The target is the At1g61320/AtMIF1 LRR domain-containing protein, from Mollusca.

Target sequence: MPALKTLTVHCVSVDSIELNLCSDDQLVLDSCVIQALGSIDFLRLFDCKVNLLSVSMPLARTVVLYRCHMTDYVLQMALHGCPNIAHLNLEKCRNITQVGVEALPLKFLNLFGCRDVHRLELDCPQLLAINLGQCPNVRLYVGGVEQDLADLCGRGVQIVLPGDSIRWTHDYPP

Starting minibinder: HKMTDEDLQKAIREAAKEVIASGKNKKIRIDASSHPVVQEVEVEFEAKTRTLRIDIYPKKKGQQ

Here is the predicted structure of the unmutated complex.
């Protein structure tokens, strides 16, 4: 598999970073390091197959990983770098099988088309909406205990169910 | 002379510094055709949104 060894982005004078590997699984990024010195609000990665993603963006509120390929561990480490995250979009990501979102101020979670995801551990009291469309095997857990997806509706959370095809358009790459 | 990963990373970093320092909409296209897996990289700054964009174009299947 062809690979680019590292990409490091250290930014002091930008509000948003967009990285597009422009690949149909033809290129792997062995290590991607993204470090923000304070002000970056947005990170968008498109079509990236990444073996290691090190992120330090303490003020970032939006992370989009569109059609990316990464392990559960890589995703977990990236989220630890974004403690103020409000919007997480993982639309059509592959190889992610379990998603744990714990004690984060997340308001919107888009898992549309994450067809490998079978376990979602959710501890997000500020959650307003979640998209689980085209996630045929996803099961919801709170505190390790499986919950019915209808329980989210009872909490007032807007939900796109696994059998639906409704996509959220405002988070898409152009 | 073949472009290494280190050469490409340096070119991207320098392009990013240049487009950001311009303070205006600016794009730099890096010819990476001598790199084994990357064909081209575009580095762009959009001033209104203060966005740094890096688009990495790999070599097409069958190009080696």
């Amino acid at each position: 598999m062809p690979a680019l060894k590292t990409l490091t982005v250290h930014c002091v004078s930008v509000d948003s970073i967009e990285l597009n590997l422009c690949s149909d699984d033809q290129l792997v990024l062995d290590s991607c390091v993204i470090q923000a010195l304070g002000s970056i609000d947005f990170l968008r990665l498109f079509d990236c197959k990444v073996n290691l993603l090190s992120v330090s963006m303490p003020l970032a509120r939006t992370v989009v990983l569109y059609r990316c390929h990464m392990t559960d561990y890589v995703l977990q480490m990236a989220l630890h770098g974004c403690p103020n995250i409000a919007h997480l979009n993982l639309e059509k990501c592959r190889n992610i099988t379990q998603v744990g979102v714990e004690a984060l101020p997340l308001k919107f979670l888009n898992l549309f088309g994450c067809r490998d995801v079978h376990r979602l551990e959710l501890d997000c009291p500020q959650l307003l909406a979640i998209n689980l469309g085209q996630c045929p095997n996803v099961r919801l857990y709170v505190g390790g205990v499986e919950q019915d997806l209808a329980d989210l509706c009872g909490r007032g959370v807007q939900i796109v169910l696994p059998g639906d095809s409704i996509r959220w358009t405002h988070d898409y790459p152009p | 002379h073949k472009m290494t990963d280190e050469d490409l990373q340096k070119a991207i970093r320098e392009a990013a510094k240049e487009v950001i320092a311009s303070g205006k909409n600016k794009k730099i296209r890096i010819d990476a055709s001598s790199h084994p897996v990357v064909q081209e990289v575009e580095v762009e700054f959009e001033a209104k949104t203060r966005t740094l964009r890096i688009d990495i174009y790999p070599k097409k299947k069958g190009q080696q």

All the structures and binding effects here come from computation, and only experiments could confirm them.

## Step 1: D55F

We begin on the binder's third strand, where D55 touches the target's C22. With phenylalanine there, predicted affinity rises, and D55F becomes the current lead. The ring reaches both N20 and C22, while the binder's I54 and I56 pick up target V9 and L7. A broad, uncharged side chain probably covers this patch better than a short acid.

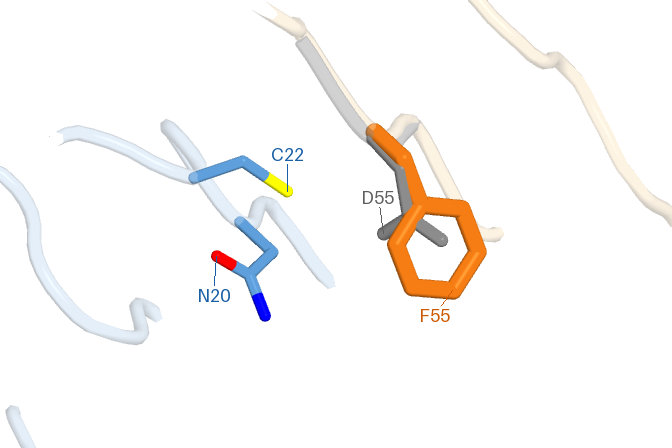
D55F beside target N20 and C22, with the old side chain gray, the new one orange and target residues blue. These views use one predicted model apiece and draw its polar contacts as dashes; the description keeps to bonds found in a majority of the models.

## Step 2: R50W

On the same strand, R50 forms a salt bridge with target D15 and hydrogen bonds to the backbone of S13, D15 and S16. Tryptophan makes predicted binding weaker, so arginine stays. W50 lies against V14 and D15 but loses the salt bridge and the S16 bond, which the added contact apparently cannot repay.

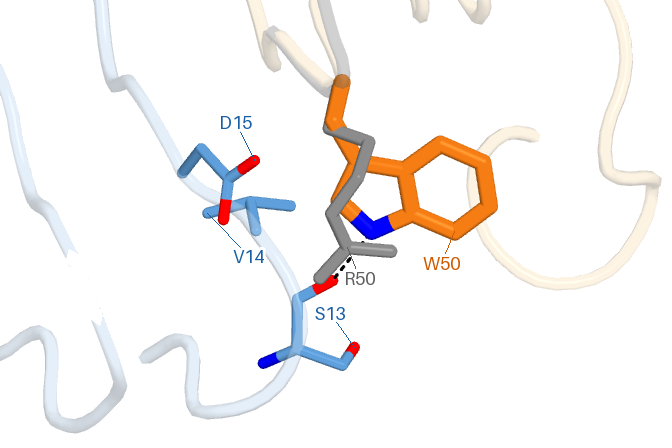
R50W with target S13, V14 and D15.

## Step 3: R53N

The binder's R53, also on this strand, rests against target E18 and pairs with its charge. Predicted affinity falls sharply with asparagine, and the change is dropped. Short and neutral, N53 hardly reaches E18, so the likely cost is both the charge pair and the close contact.

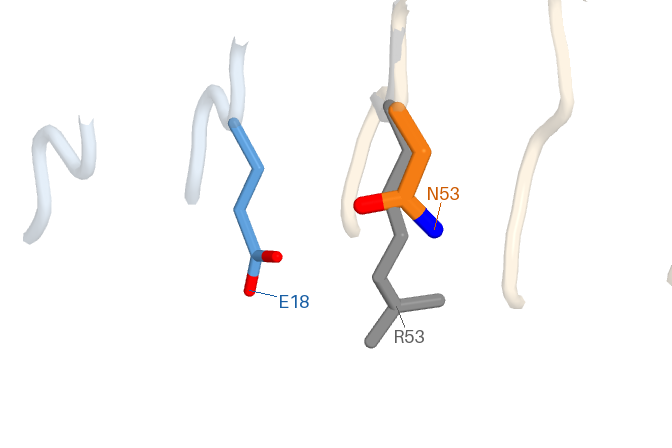
R53N with target E18.

## Step 4: V37N

Now to a binder loop, where V37 nestles against the target's P2, L4 and L27. V37N is expected to reduce affinity greatly, and we keep valine. The binder shifts position, and asparagine only grazes P2 and A3. A polar amide seems a poor partner for this hydrophobic cluster.

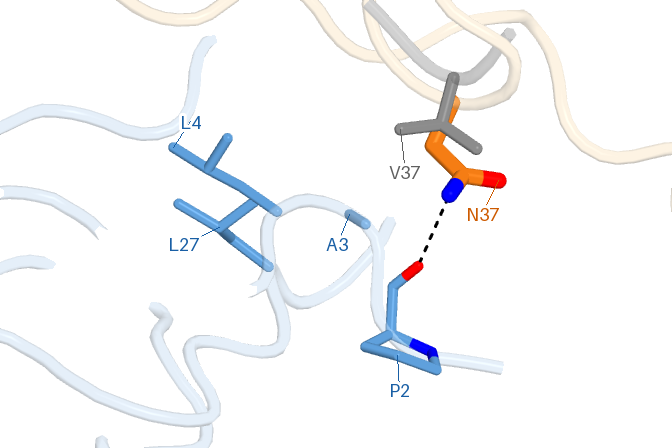
V37N with target P2, A3, L4 and L27.

## Step 5: I56Q

Back on the third strand, I56 contacts target L7, L19 and L21, and its backbone bonds to N20. Glutamine is predicted to destabilize the complex severely and is set aside. The binder can no longer be placed reliably, plausibly because a polar group is costly to bury among leucines.

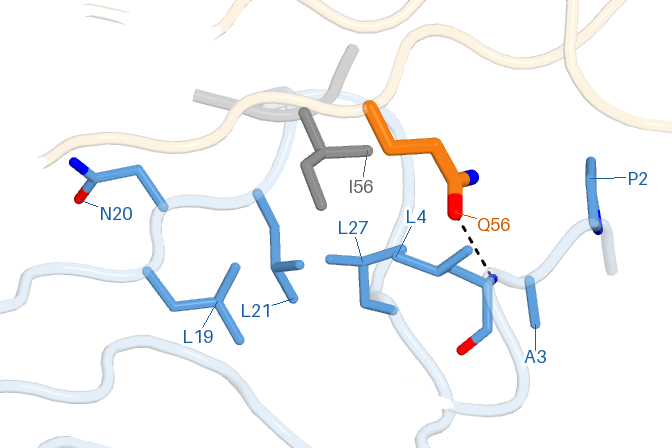
I56Q with target P2, A3, L4, L19, N20, L21 and L27.

## Step 6: T51K

The binder's T51 sits against target S16 and E18. With lysine, predicted binding is much weaker, so threonine remains. No dependable binding arrangement emerges, even though a positive charge near E18 might look attractive. Perhaps the strand needs threonine's branched shape, which favors extended backbones.

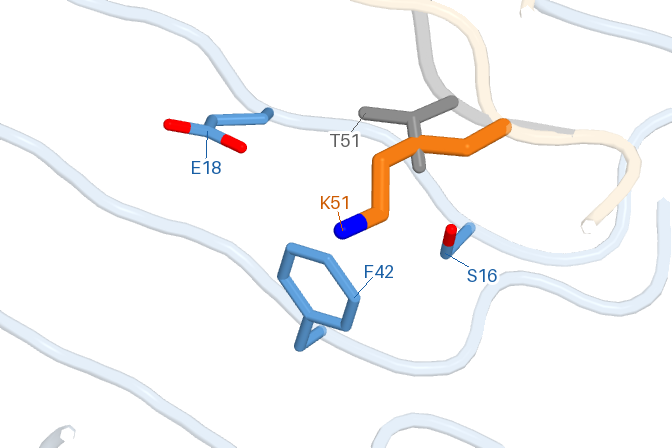
T51K with target S16, E18 and F42.

## Step 7: R53Y

We return to R53 and its salt bridge with target E18, this time with tyrosine. Predicted affinity falls, though less than with asparagine, and the current lead stands. Y53 still leans on E18, but the charge pair is gone, as is the contact between binder T51 and E18. Bulk seems to replace only part of what arginine offers.

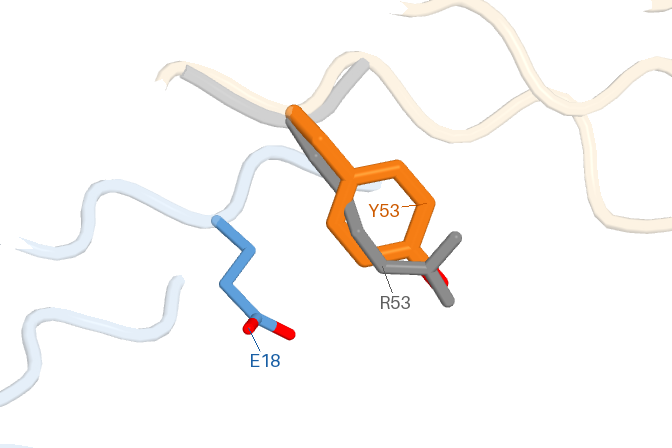
R53Y with target E18.

## Step 8: D5Y

In the binder's first helix, D5 touches target L4 and K5 and hydrogen bonds to the K5 backbone. Tyrosine is expected to reduce affinity substantially and is not kept. Where the binder sits becomes uncertain. A large ring probably cannot reproduce the small acid's hydrogen bond, and it removes a negative charge beside a lysine.

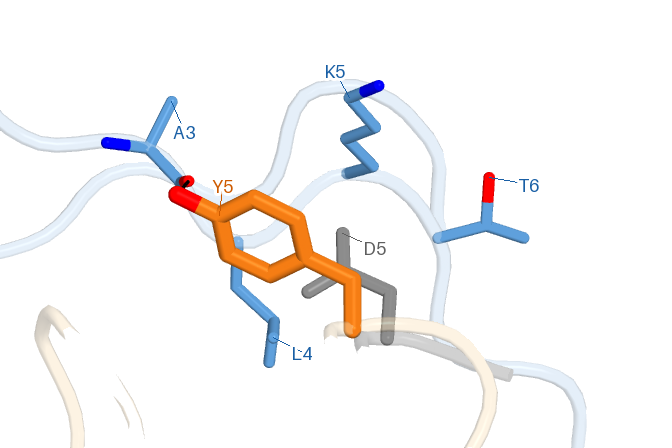
D5Y with target A3, L4, K5 and T6.

## Step 9: R50F

Next, phenylalanine replaces R50, the binder's salt-bridge partner for target D15. Predicted affinity falls steeply, leaving the current lead in place. F50 touches V14 and D15 and retains the backbone pairing with D15 and S16. It loses the salt bridge and the hydrogen bond to S13, which suggests that nonpolar contact is not enough here.

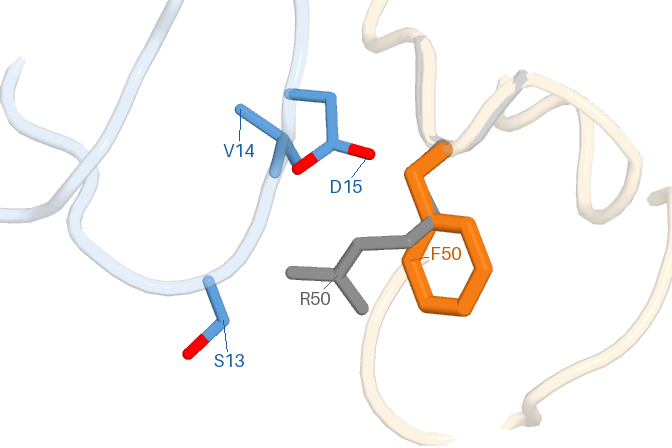
R50F with target S13, V14 and D15.

## Step 10: F45Y

On the binder's second strand, F45 lies against target V14. For tyrosine, predicted binding is stronger, and the current lead now carries D55F+F45Y. The ring still meets V14, the hydroxyl finds no evident partner, and binder K61 loses its contact with target Q26. These contacts do not explain the gain.

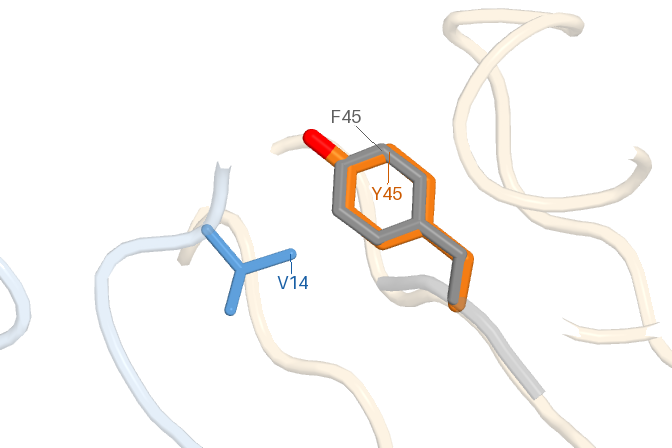
F45Y with target V14.

## Step 11: F55H

The binder's F55 spans target N20 and C22. Histidine is predicted to destabilize the complex markedly, so phenylalanine stays. H55 holds on to N20 but loses C22. Taken with the original aspartate, this suggests that the site prefers a nonpolar ring broad enough to cover both residues.

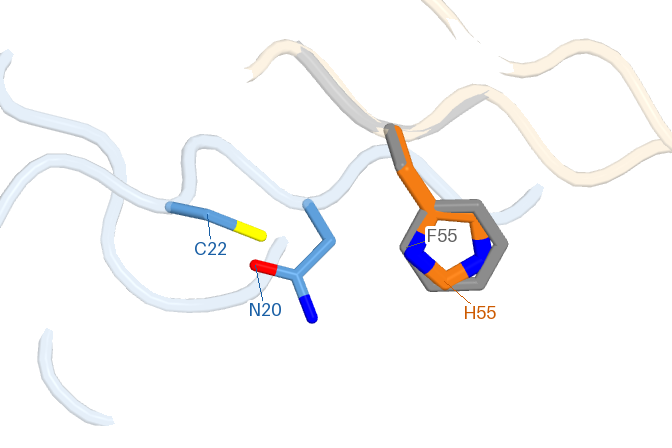
F55H with target N20 and C22.

## Step 12: Q9N

In the current lead, Q9 of the first helix touches target T8. Shortening it to asparagine makes predicted binding far weaker, and we retain glutamine. The variant has no trustworthy placement on the target. The amide may need its full reach, and asparagine is also less comfortable in a helix.

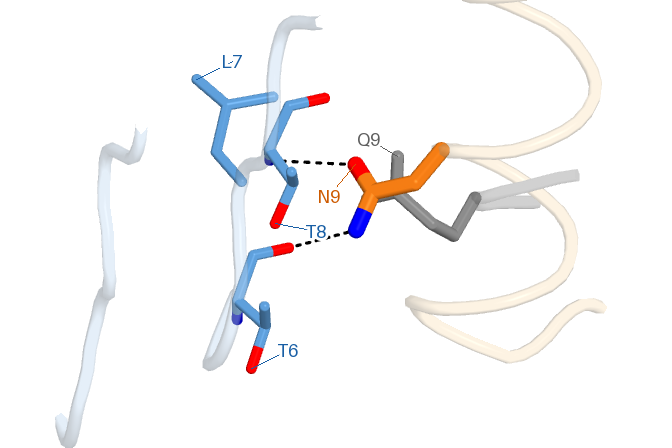
Q9N with target T6, L7 and T8.

## Step 13: R50Y

Here tyrosine replaces the binder's R50, which bridges to target D15 and pairs its backbone with D15 and S16. Predicted affinity falls a long way, and the change is discarded. The bound arrangement is too uncertain to read contacts from, but the missing positive charge is again a likely cause.

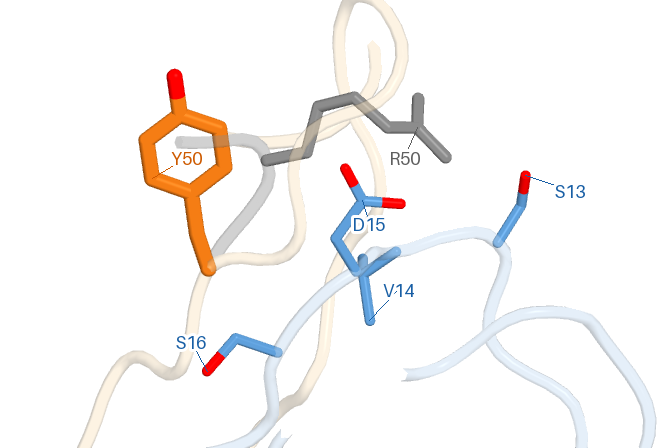
R50Y laid onto the earlier design's pose, with target S13, V14, D15 and S16.

## Step 14: I12L

The binder's I12, in the first helix, only brushes target L7. Leucine is expected to reduce affinity, so isoleucine remains. L12 makes similarly faint contact with L7 and T8, leaving the loss without a clear explanation at the interface.

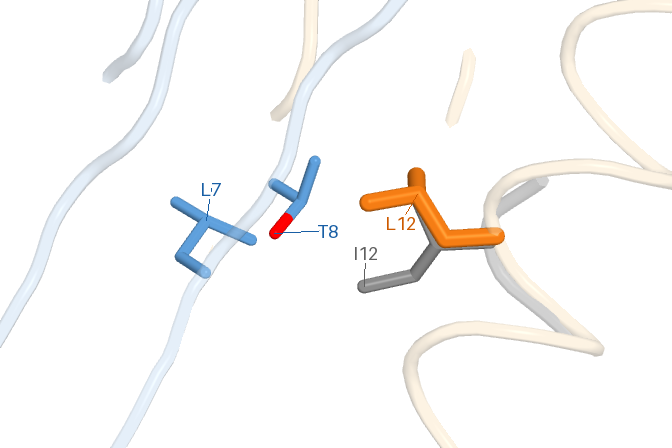
I12L with target L7 and T8.

## Step 15: R50N

Now a small polar residue, asparagine, takes over from R50 and its charge pair with target D15. Predicted binding is much weaker, and the current lead is unchanged. N50 keeps the backbone pairing, touches V14, and hydrogen bonds to D15 and the S13 backbone. Even so, neutral hydrogen bonds appear unable to stand in for the salt bridge.

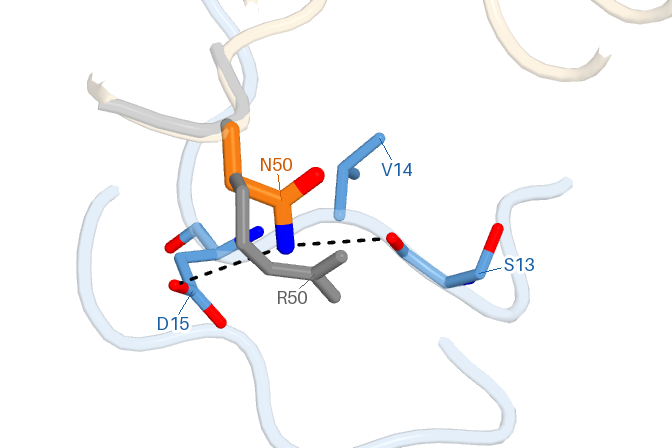
R50N with target S13, V14 and D15.

## Step 16: R50A

Alanine trims the binder's R50 to a methyl group opposite its salt-bridge partner, target D15. This is predicted to destabilize the complex greatly, and arginine stays. A50 still touches D15 and keeps the backbone bonds to D15 and S16. All five replacements lack the positive charge and all fare worse, although the contacts leave it unclear why tryptophan loses least.

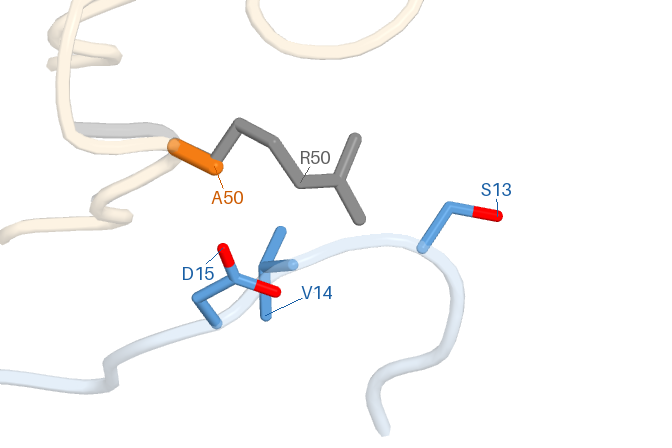
R50A with target S13, V14 and D15.

## Step 17: I56K

The binder's I56 sits among target L7, L19 and L21, with backbone bonds to N20 and C22. With lysine, predicted affinity falls sharply, so we keep isoleucine. As with glutamine, no convincing complex is found. Both results suggest that this leucine-lined site needs a hydrophobic occupant.

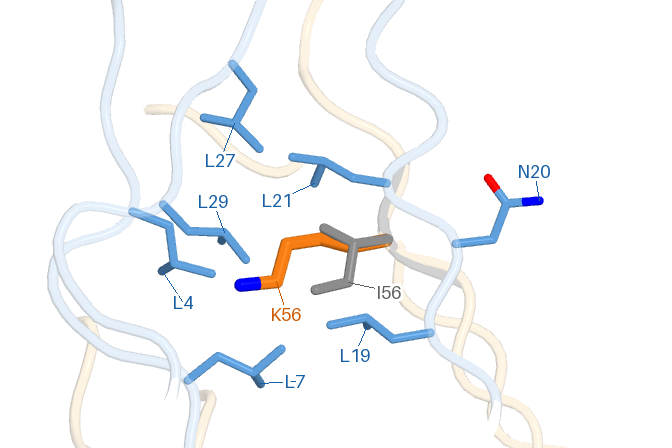
I56K laid onto the earlier design's pose, with target L4, L7, L19, N20, L21, L27 and L29.

## Step 18: L52K

On the same strand, L52 touches target V14 while its backbone pairs with S16 and E18. Lysine is expected to reduce affinity heavily and is not carried forward. The binder's position is left unresolved, probably because a charge now faces hydrophobic surface right where the strands join.

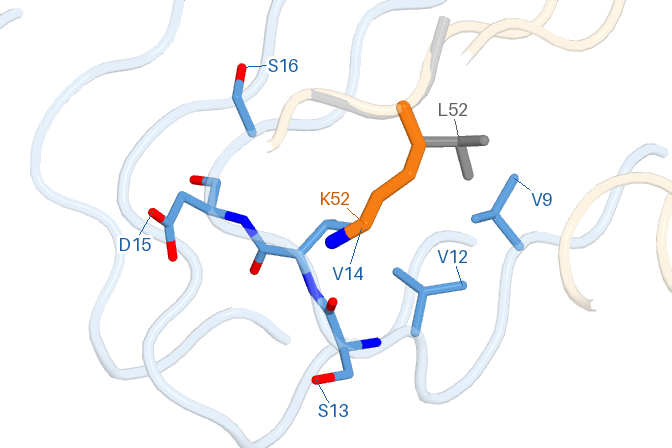
L52K laid onto the earlier design's pose, with target V9, V12, S13, V14, D15 and S16.

## Step 19: R13M

In the binder's first helix, R13 has no consistent contact with the target. With methionine, predicted affinity rises, and R13M joins the current lead. M13 lightly brushes target T8, V9, H10 and V12. Binder L52 gains a contact with V12, while I56 loses L7. A flexible nonpolar chain may settle beside the valines more easily than a charged one, though such faint contacts make this tentative.

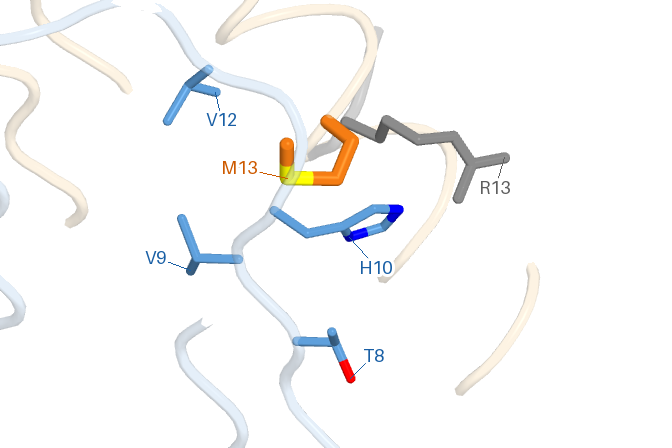
R13M with target T8, V9, H10 and V12.

## What this target wants

The best design overall carries R13M+F45Y+D55F. Its interface is modelled with confidence, and its predicted binding is much stronger than that of the starting design.

Final sequence: HKMTDEDLQKAIMEAAKEVIASGKNKKIRIDASSHPVVQEVEVEYEAKTRTLRIFIYPKKKGQQ

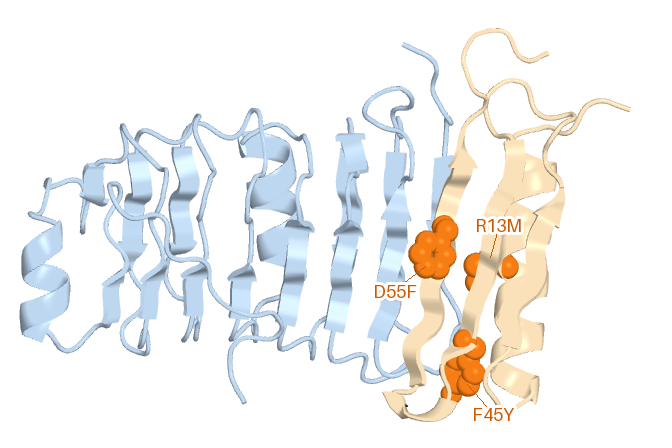
The final complex, with the target pale blue, the binder pale orange and the side chains that differ from the start as orange spheres.

The predictions favor a binder whose third strand pairs, backbone to backbone, with the target from D15 to C22. Along that strand they favor arginines at binder positions 50 and 53, opposite target D15 and E18, and threonine over lysine at 51. They also favor hydrophobic side chains, with L52 against target V12 and V14, I56 against L19 and L21, and F55 across N20 and C22.

Beyond the strand, the preferred binder residues are V37 against target P2 and L27, Y45 against V14, and the polar D5 and Q9, which hydrogen bond to the backbone of K5 and T8. I12 and M13 are preferred at the edge of the interface, for less certain reasons.

The changes to avoid, by these predictions, are neutral replacements for either arginine, polar or charged side chains at binder positions 37, 52, 55 and 56, a bulky ring at 5 and a shorter amide at 9.